# Mutations in a minibinder against the outer-membrane lipoprotein carrier protein

The target is the bacterial outer-membrane lipoprotein carrier protein.

Target sequence: MKRFLILLPLLFLTGLTQAAEAPRSGIDSLRRFFSEVNSYSARFTQVVLDERLSPIQESSGTLWIERPNKFRWDYEKPYKQRIVADGERLWVYDVGLQQVSVRPLSGGLNDTPAMLLAGRGRLEDNFTIKPLSMQNDSEWVQLSPRRKDSGYEDIRIGFAQGKLRVLEMVDGFGQVTRVTFQSSRENPRIEPNRFSFTPPEGVDVVGE

Starting binder sequence: MSEKERELQQQIDENLINIMFEPDYDPKPIEKPPGLDPEEDPELYEKYEKRKEFFKKLRERRKKRRDRDRDRDRDR

Backbone model:
Amino acid sequence: MKRFLILLPLLFLTGLTQAAEAPRSGIDSLRRFFSEVNSYSARFTQVVLDERLSPIQESSGTLWIERPNKFRWDYEKPYKQRIVADGERLWVYDVGLQQVSVRPLSGGLNDTPAMLLAGRGRLEDNFTIKPLSMQNDSEWVQLSPRRKDSGYEDIRIGFAQGKLRVLEMVDGFGQVTRVTFQSSRENPRIEPNRFSFTPPEGVDVVGE
Amino acid sequence: MSEKERELQQQIDENLINIMFEPDYDPKPIEKPPGLDPEEDPELYEKYEKRKEFFKKLRERRKKRRDRDRDRDRDR
């Protein structure tokens, strides 16, 4: 009887059929994420590594995204910071310094690394895209900016089972910012006021 | 991390975060942390000089692009 239950693998094969789907390349996972994920939420941990790959800073918080041009990064540890794109302006609020900076998003996000998260259009217009080797069951892709004044060398993105797991930005002097996502949700309903920012009373507001 | 190193890193991080989200952001000049001496802290001084030069060049390139875009629009 136990051998007969093992020999009823059709239900198992249904599960194996899902697992036997062709492995996604990093490029395929990137295109799916960019085209199909219009909102996103996750917890994140962030590590900044120097050019010798030694950690020099760690941060954590929560991220919300809604295409186009809306996102919120709430850094909670070690210091509280709020970075909010409301579709028209970018707000950066340093809670400890009680300072807000504001700038227009008049050019959108397409010439910045934030295009991957909250931008629209064709990625290839802004980046050269190259698949990397699969590593630790993650599909990796590298994006290199076409613009020479971008301020970074490369973005590397790791997908696990087609889901965004890690994003790395390599700057022009070899420092790496690595963001790892946890508890992520694709296409959640996000309250519209999540992307609204009003400076608190008594906070110094700088910029235009 | 020393006070000098922390001060330098804060300036770098401010520039990097704004660059990630705005194509026309002009990175601020990197100021030498008070008391940083190339003979006492050669490794940190080299980091400071490389970052200063990097953001200076980036600011110049972004300004040149904006000036070309403005001149093209005026000449139309």

All structures and effects on binding are computed predictions, presumably reasonable but not measured.

## Helix 2 beside target F173

The first candidate carries R51→Y and is predicted to bind more strongly than the starting design. In binder helix 2, R51 lies against target F173, whereas Y51 has no stable partner. The binder also shifts, and its I17 loses contact with target I83. These contacts do not explain the gain, but the candidate becomes the parent for further mutations.

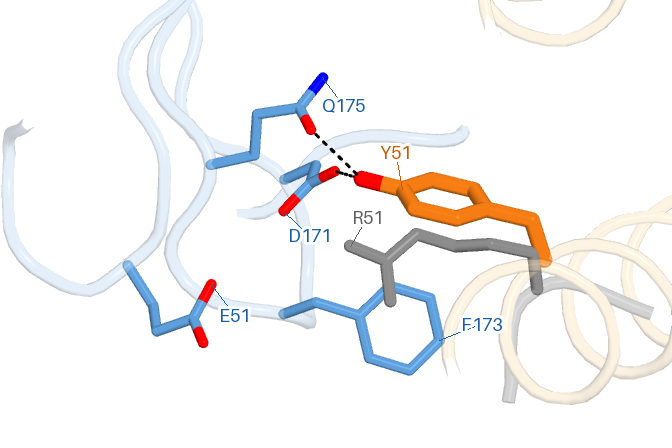
R51→Y with target E51, D171, F173 and Q175, showing the old side chain in gray, the new one in orange and target residues in blue. Only one of the repeated predictions is pictured each time, with dashes for its possible hydrogen bonds; a bond that most other predictions lack is treated as absent in the text.

## Helix 1 and the adjoining loop

With E22→V/D24→G, predicted binding comes out weaker than for the parent. Neither loop residue engages the target steadily in the parent. In the shifted complex, V22 grazes target M169 and T177, the G24 backbone hydrogen-bonds to target Q57, and binder P23 meets target Q46. Losing two negative charges or loosening the loop with glycine may outweigh these additions, although the mutations cannot be judged separately. The parent is kept.

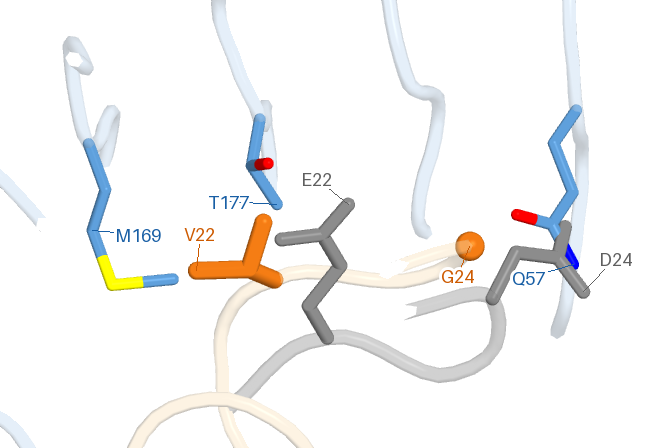
E22→V/D24→G with target Q57, M169 and T177, the old binder superimposed on the new pose.

Against the target, M20→I is expected to make a far worse binder. The parent's M20, in helix 1, only brushes target T112 and A114, yet with isoleucine the binder can no longer be placed reliably. A side chain branched at the β-carbon may fit poorly where the slender, flexible methionine sits. The mutation is discarded.

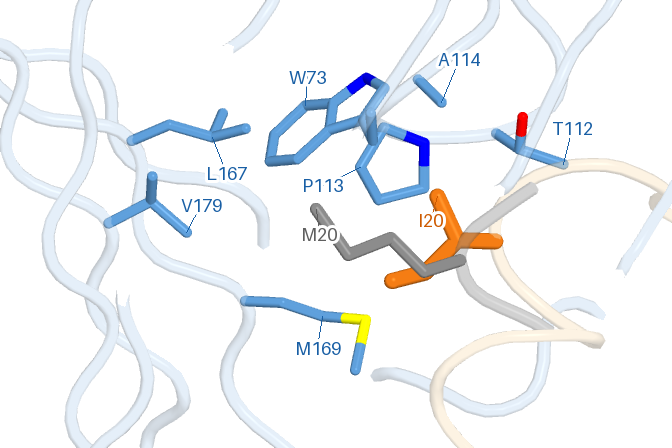
M20→I superimposed on the parent's pose, among target residues including W73, T112, A114 and M169.

On this prediction, M20→V would make binding far weaker. The light contacts with target T112 and A114 again give way to an uncertain binding mode. Valine is smaller than isoleucine but also β-branched, which suggests that hydrophobicity alone cannot replace the reach or helix preference of methionine. M20 stays.

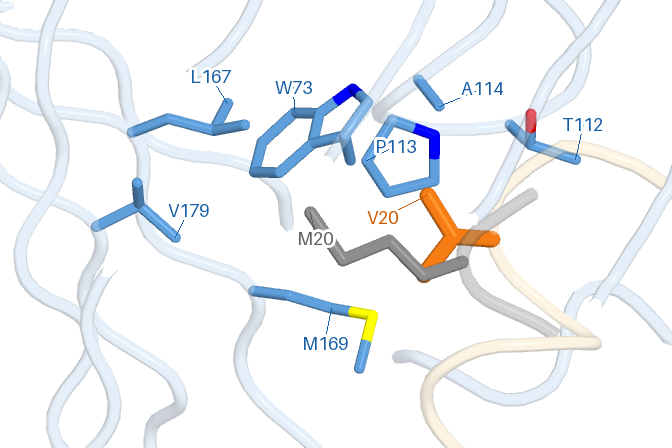
M20→V superimposed on the parent's pose, among target residues including W73, P113, A114 and M169.

The candidate carrying M20→L/Y25→P is computed to bind far more weakly than the parent. Its position on the target is unresolved, so nothing can be seen to replace the contacts of M20. Loop residue Y25 has no lasting target contact in the parent. Leucine suits a helix but is branched, and proline restricts the loop backbone, so either could be responsible. Neither is retained.

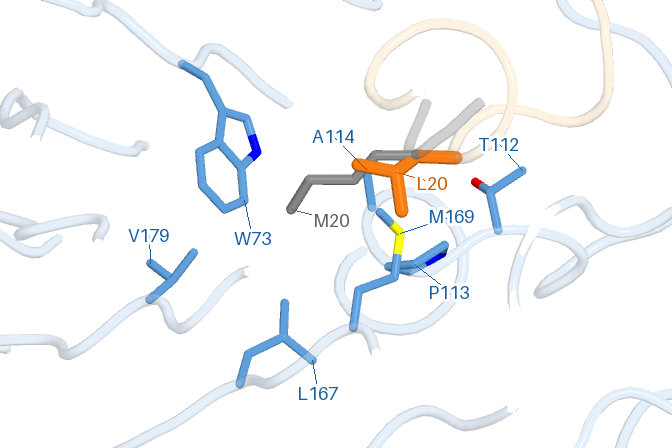
M20→L superimposed on the parent's pose, among target residues including W73, A114, L167 and M169.

With P23→N/R62→Y, modelled binding comes out far weaker than for the parent. Neither P23 in the loop nor R62 in helix 2 holds a steady contact in the parent, and the candidate has no dependable placement. Lost loop rigidity or lost positive charge might matter, but the contacts offer no explanation. The pair is dropped.

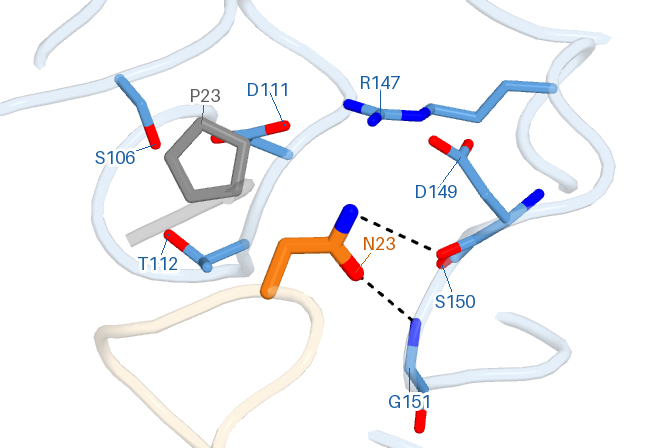
P23→N with target residues including S106, T112, R147 and D149.

## Helix 2 and the hydrophobic residues of helix 1

F54→A makes for a far worse predicted binder. F54, in helix 2, lacks a persistent target contact in the parent, yet trimming it to a methyl group leaves the complex ill-defined. The ring may support the binder's shape or fill space near target F173. The parent is unchanged.

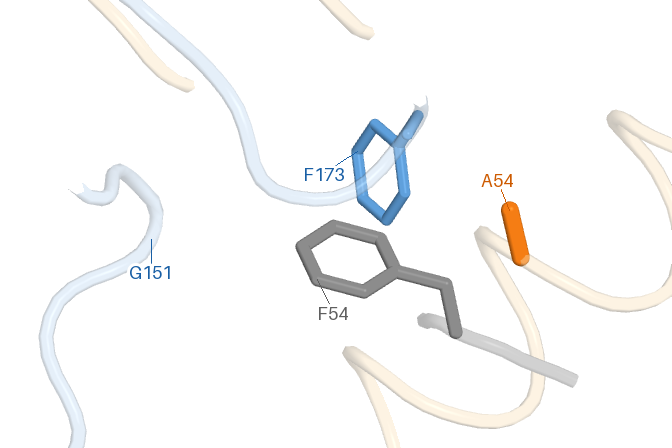
F54→A with target G151 and F173.

On this prediction, K50→L would weaken binding greatly. K50, also in helix 2, has no stable target partner in the parent, and the leucine candidate cannot be positioned with confidence. The contacts do not show why exchanging a charged side chain for a hydrophobic one costs so much. K50 is kept.

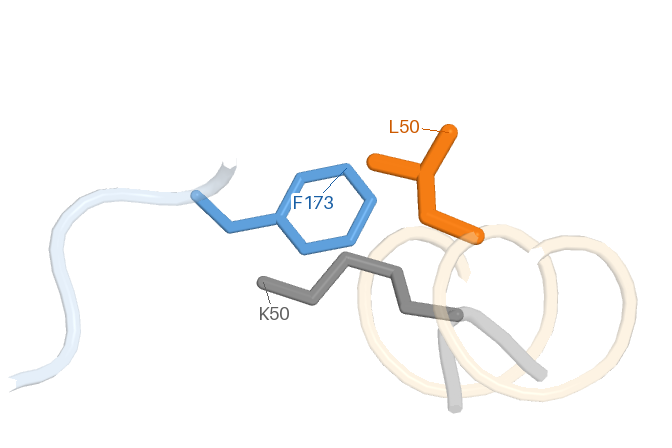
K50→L with target F173.

The I12→A/M20→Y candidate is predicted to bind far more weakly than the parent. In the parent, I12 makes no steady contact and M20 skims target T112 and A114, while the candidate finds no reliable arrangement. Tyrosine may be too bulky and rigid to stand in for methionine, though shortening I12 could also contribute. Both mutations are discarded.

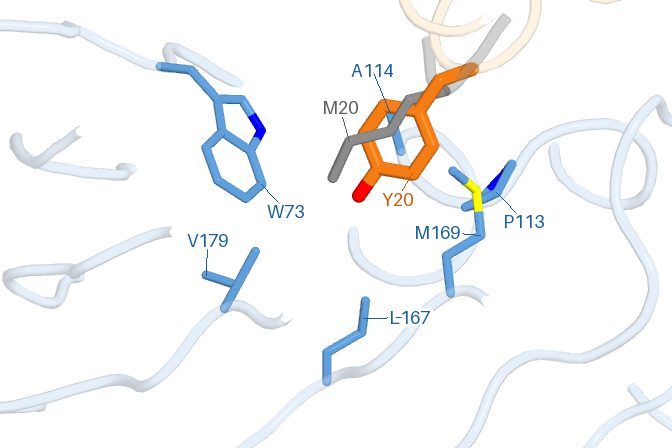
M20→Y with target residues including W73, P113, A114 and M169.

With F54→H, computed binding comes out far stronger than for the parent. Unlike the parent's F54, H54 rests against target F173. The binder shifts, so that in helix 1 Q9 meets target I56, and both Q9 and D13 hydrogen-bond to target Q175. Together with the alanine result, this suggests that position 54 benefits from a ring and that a smaller, more polar one seats the binder better. This candidate, carrying Y51 and H54, becomes the parent.

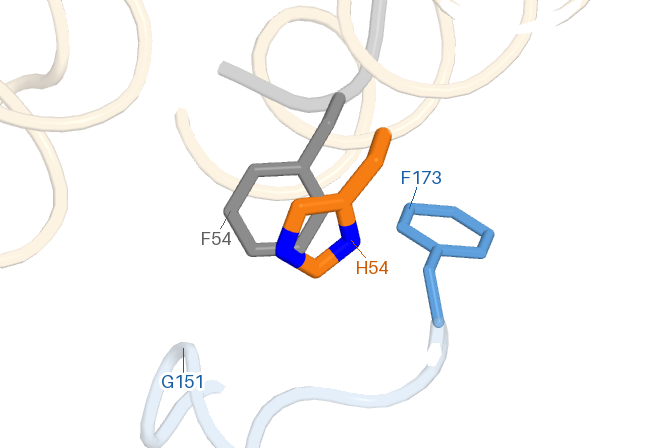
F54→H with target G151 and F173.

## The target-facing sides of both helices

Against the target, D13→N/I17→Q makes for a better binder in the prediction. N13 keeps the hydrogen bond that D13 makes to target Q175 and adds one to target Q57. Where I17 only grazes target Q46, Q17 hydrogen-bonds to target Q46 and Y75. Amides both donate and accept hydrogen bonds, which probably suits this polar patch, although neither mutation can be credited alone. Both enter the new parent.

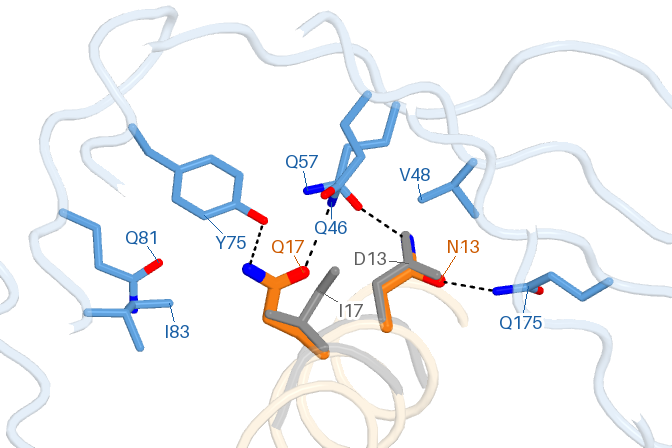
D13→N/I17→Q with target residues including Q46, Q57, Y75 and Q175.

As modelled, L58→F would make binding far weaker. L58, in helix 2, sits against target D149 and G151, and F58 touches both as well as target S150. The loss is not evident from these contacts, though a rigid ring may fit this target loop less comfortably than leucine. L58 is retained.

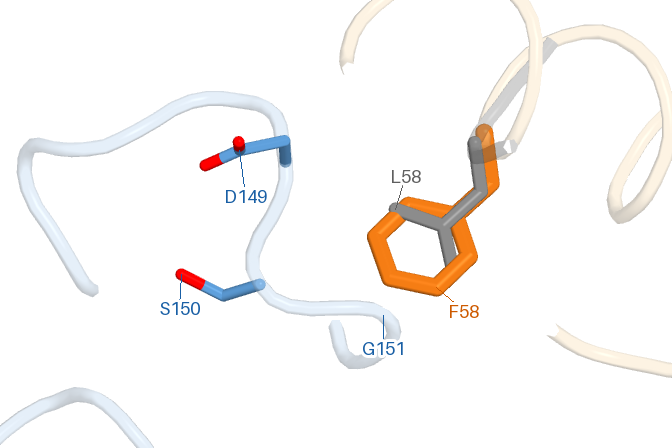
L58→F with target D149, S150 and G151.

The candidate with Q17→R/M20→P is expected to bind far more weakly than the parent. In the parent, Q17 hydrogen-bonds to target Q46 and Y75, while M20 nestles against target W73, P113 and M169 and forms a backbone-to-backbone hydrogen bond with target A114. The candidate has no trustworthy placement. Proline may distort the helix and disturb that backbone bond, and arginine may be too long for the glutamine's site. Neither is carried forward.

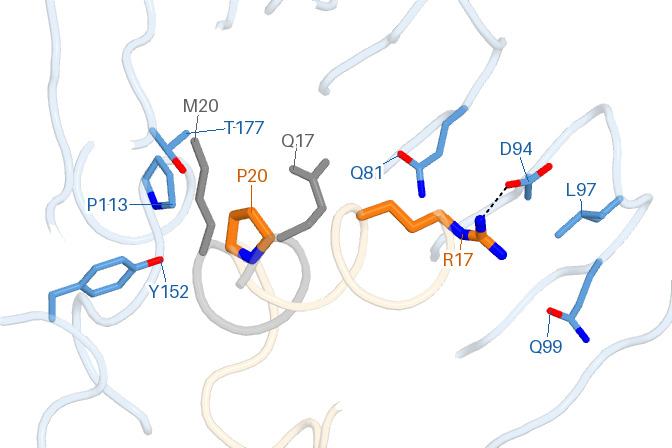
Q17→R/M20→P with target residues including Q81, D94, P113 and Y152.

With I12→T, predicted binding comes out weaker than for the parent. Both side chains make only marginal contact with target Q175, so the interface leaves the difference unexplained. The more polar threonine may stabilize helix 1 less well. I12 stays.

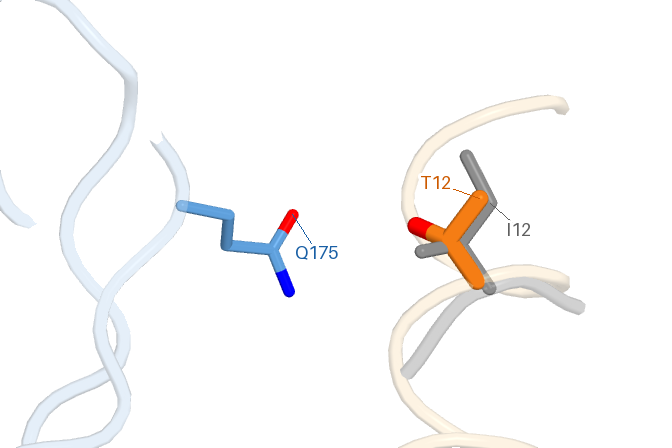
I12→T with target Q175.

R65→N leaves predicted binding about unchanged. R65, in helix 2, forms a salt bridge with target D149 but lies near the positive charge of target R147. N65 instead hydrogen-bonds to target D149, and binder D24 gains a salt bridge to target R147. The gains and losses plausibly cancel, and the parent is kept.

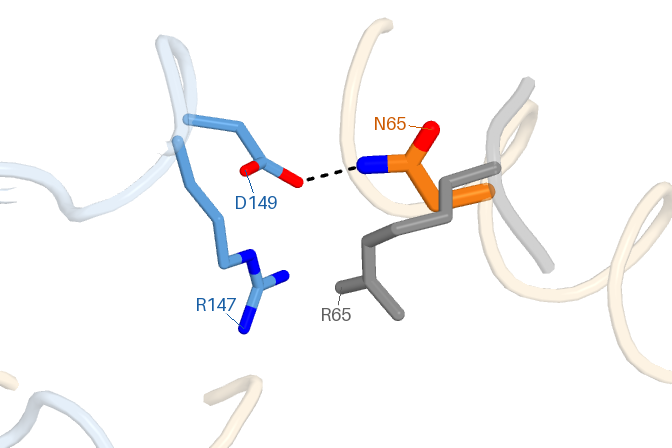
R65→N with target R147 and D149.

## The complete interface

The best design overall carries D13→N/I17→Q/R51→Y/F54→H. It is predicted to bind far more strongly than the starting design, and its interface is modelled with confidence.

Final binder sequence: MSEKERELQQQINENLQNIMFEPDYDPKPIEKPPGLDPEEDPELYEKYEKYKEHFKKLRERRKKRRDRDRDRDRDR

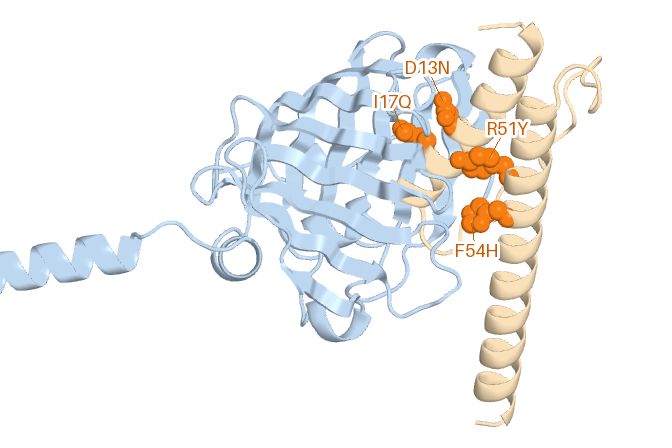
The final complex, with the target in pale blue, the binder in pale orange and side chains that differ from the start as orange spheres.

The predictions favor a binder whose helix 1 pairs a hydrophobic anchor with neutral hydrogen-bonding side chains. Unbranched M20 lies against target W73, P113 and M169, and aromatic F21, which is never varied, meets target F71, W73, Y75, I83 and A114. Amides at binder positions 9, 13 and 17 engage the polar patch formed by target Q46, Q57, Y75 and Q175.

On helix 2, the favored residues around target F173 are K50, Y51 and H54. All touch it in the final complex, where Y51 also hydrogen-bonds to target D171. Leucine is preferred at binder position 58, joining R61 and R62 against target D149, while binder position 65 accepts arginine or asparagine.

The predictions disfavor β-branched residues at binder position 20, threonine at 12, leucine at 50, alanine at 54 and phenylalanine at 58. They also argue for caution with other replacements of M20 and with the binder loop at positions 22 to 25, although that evidence comes only from paired mutations.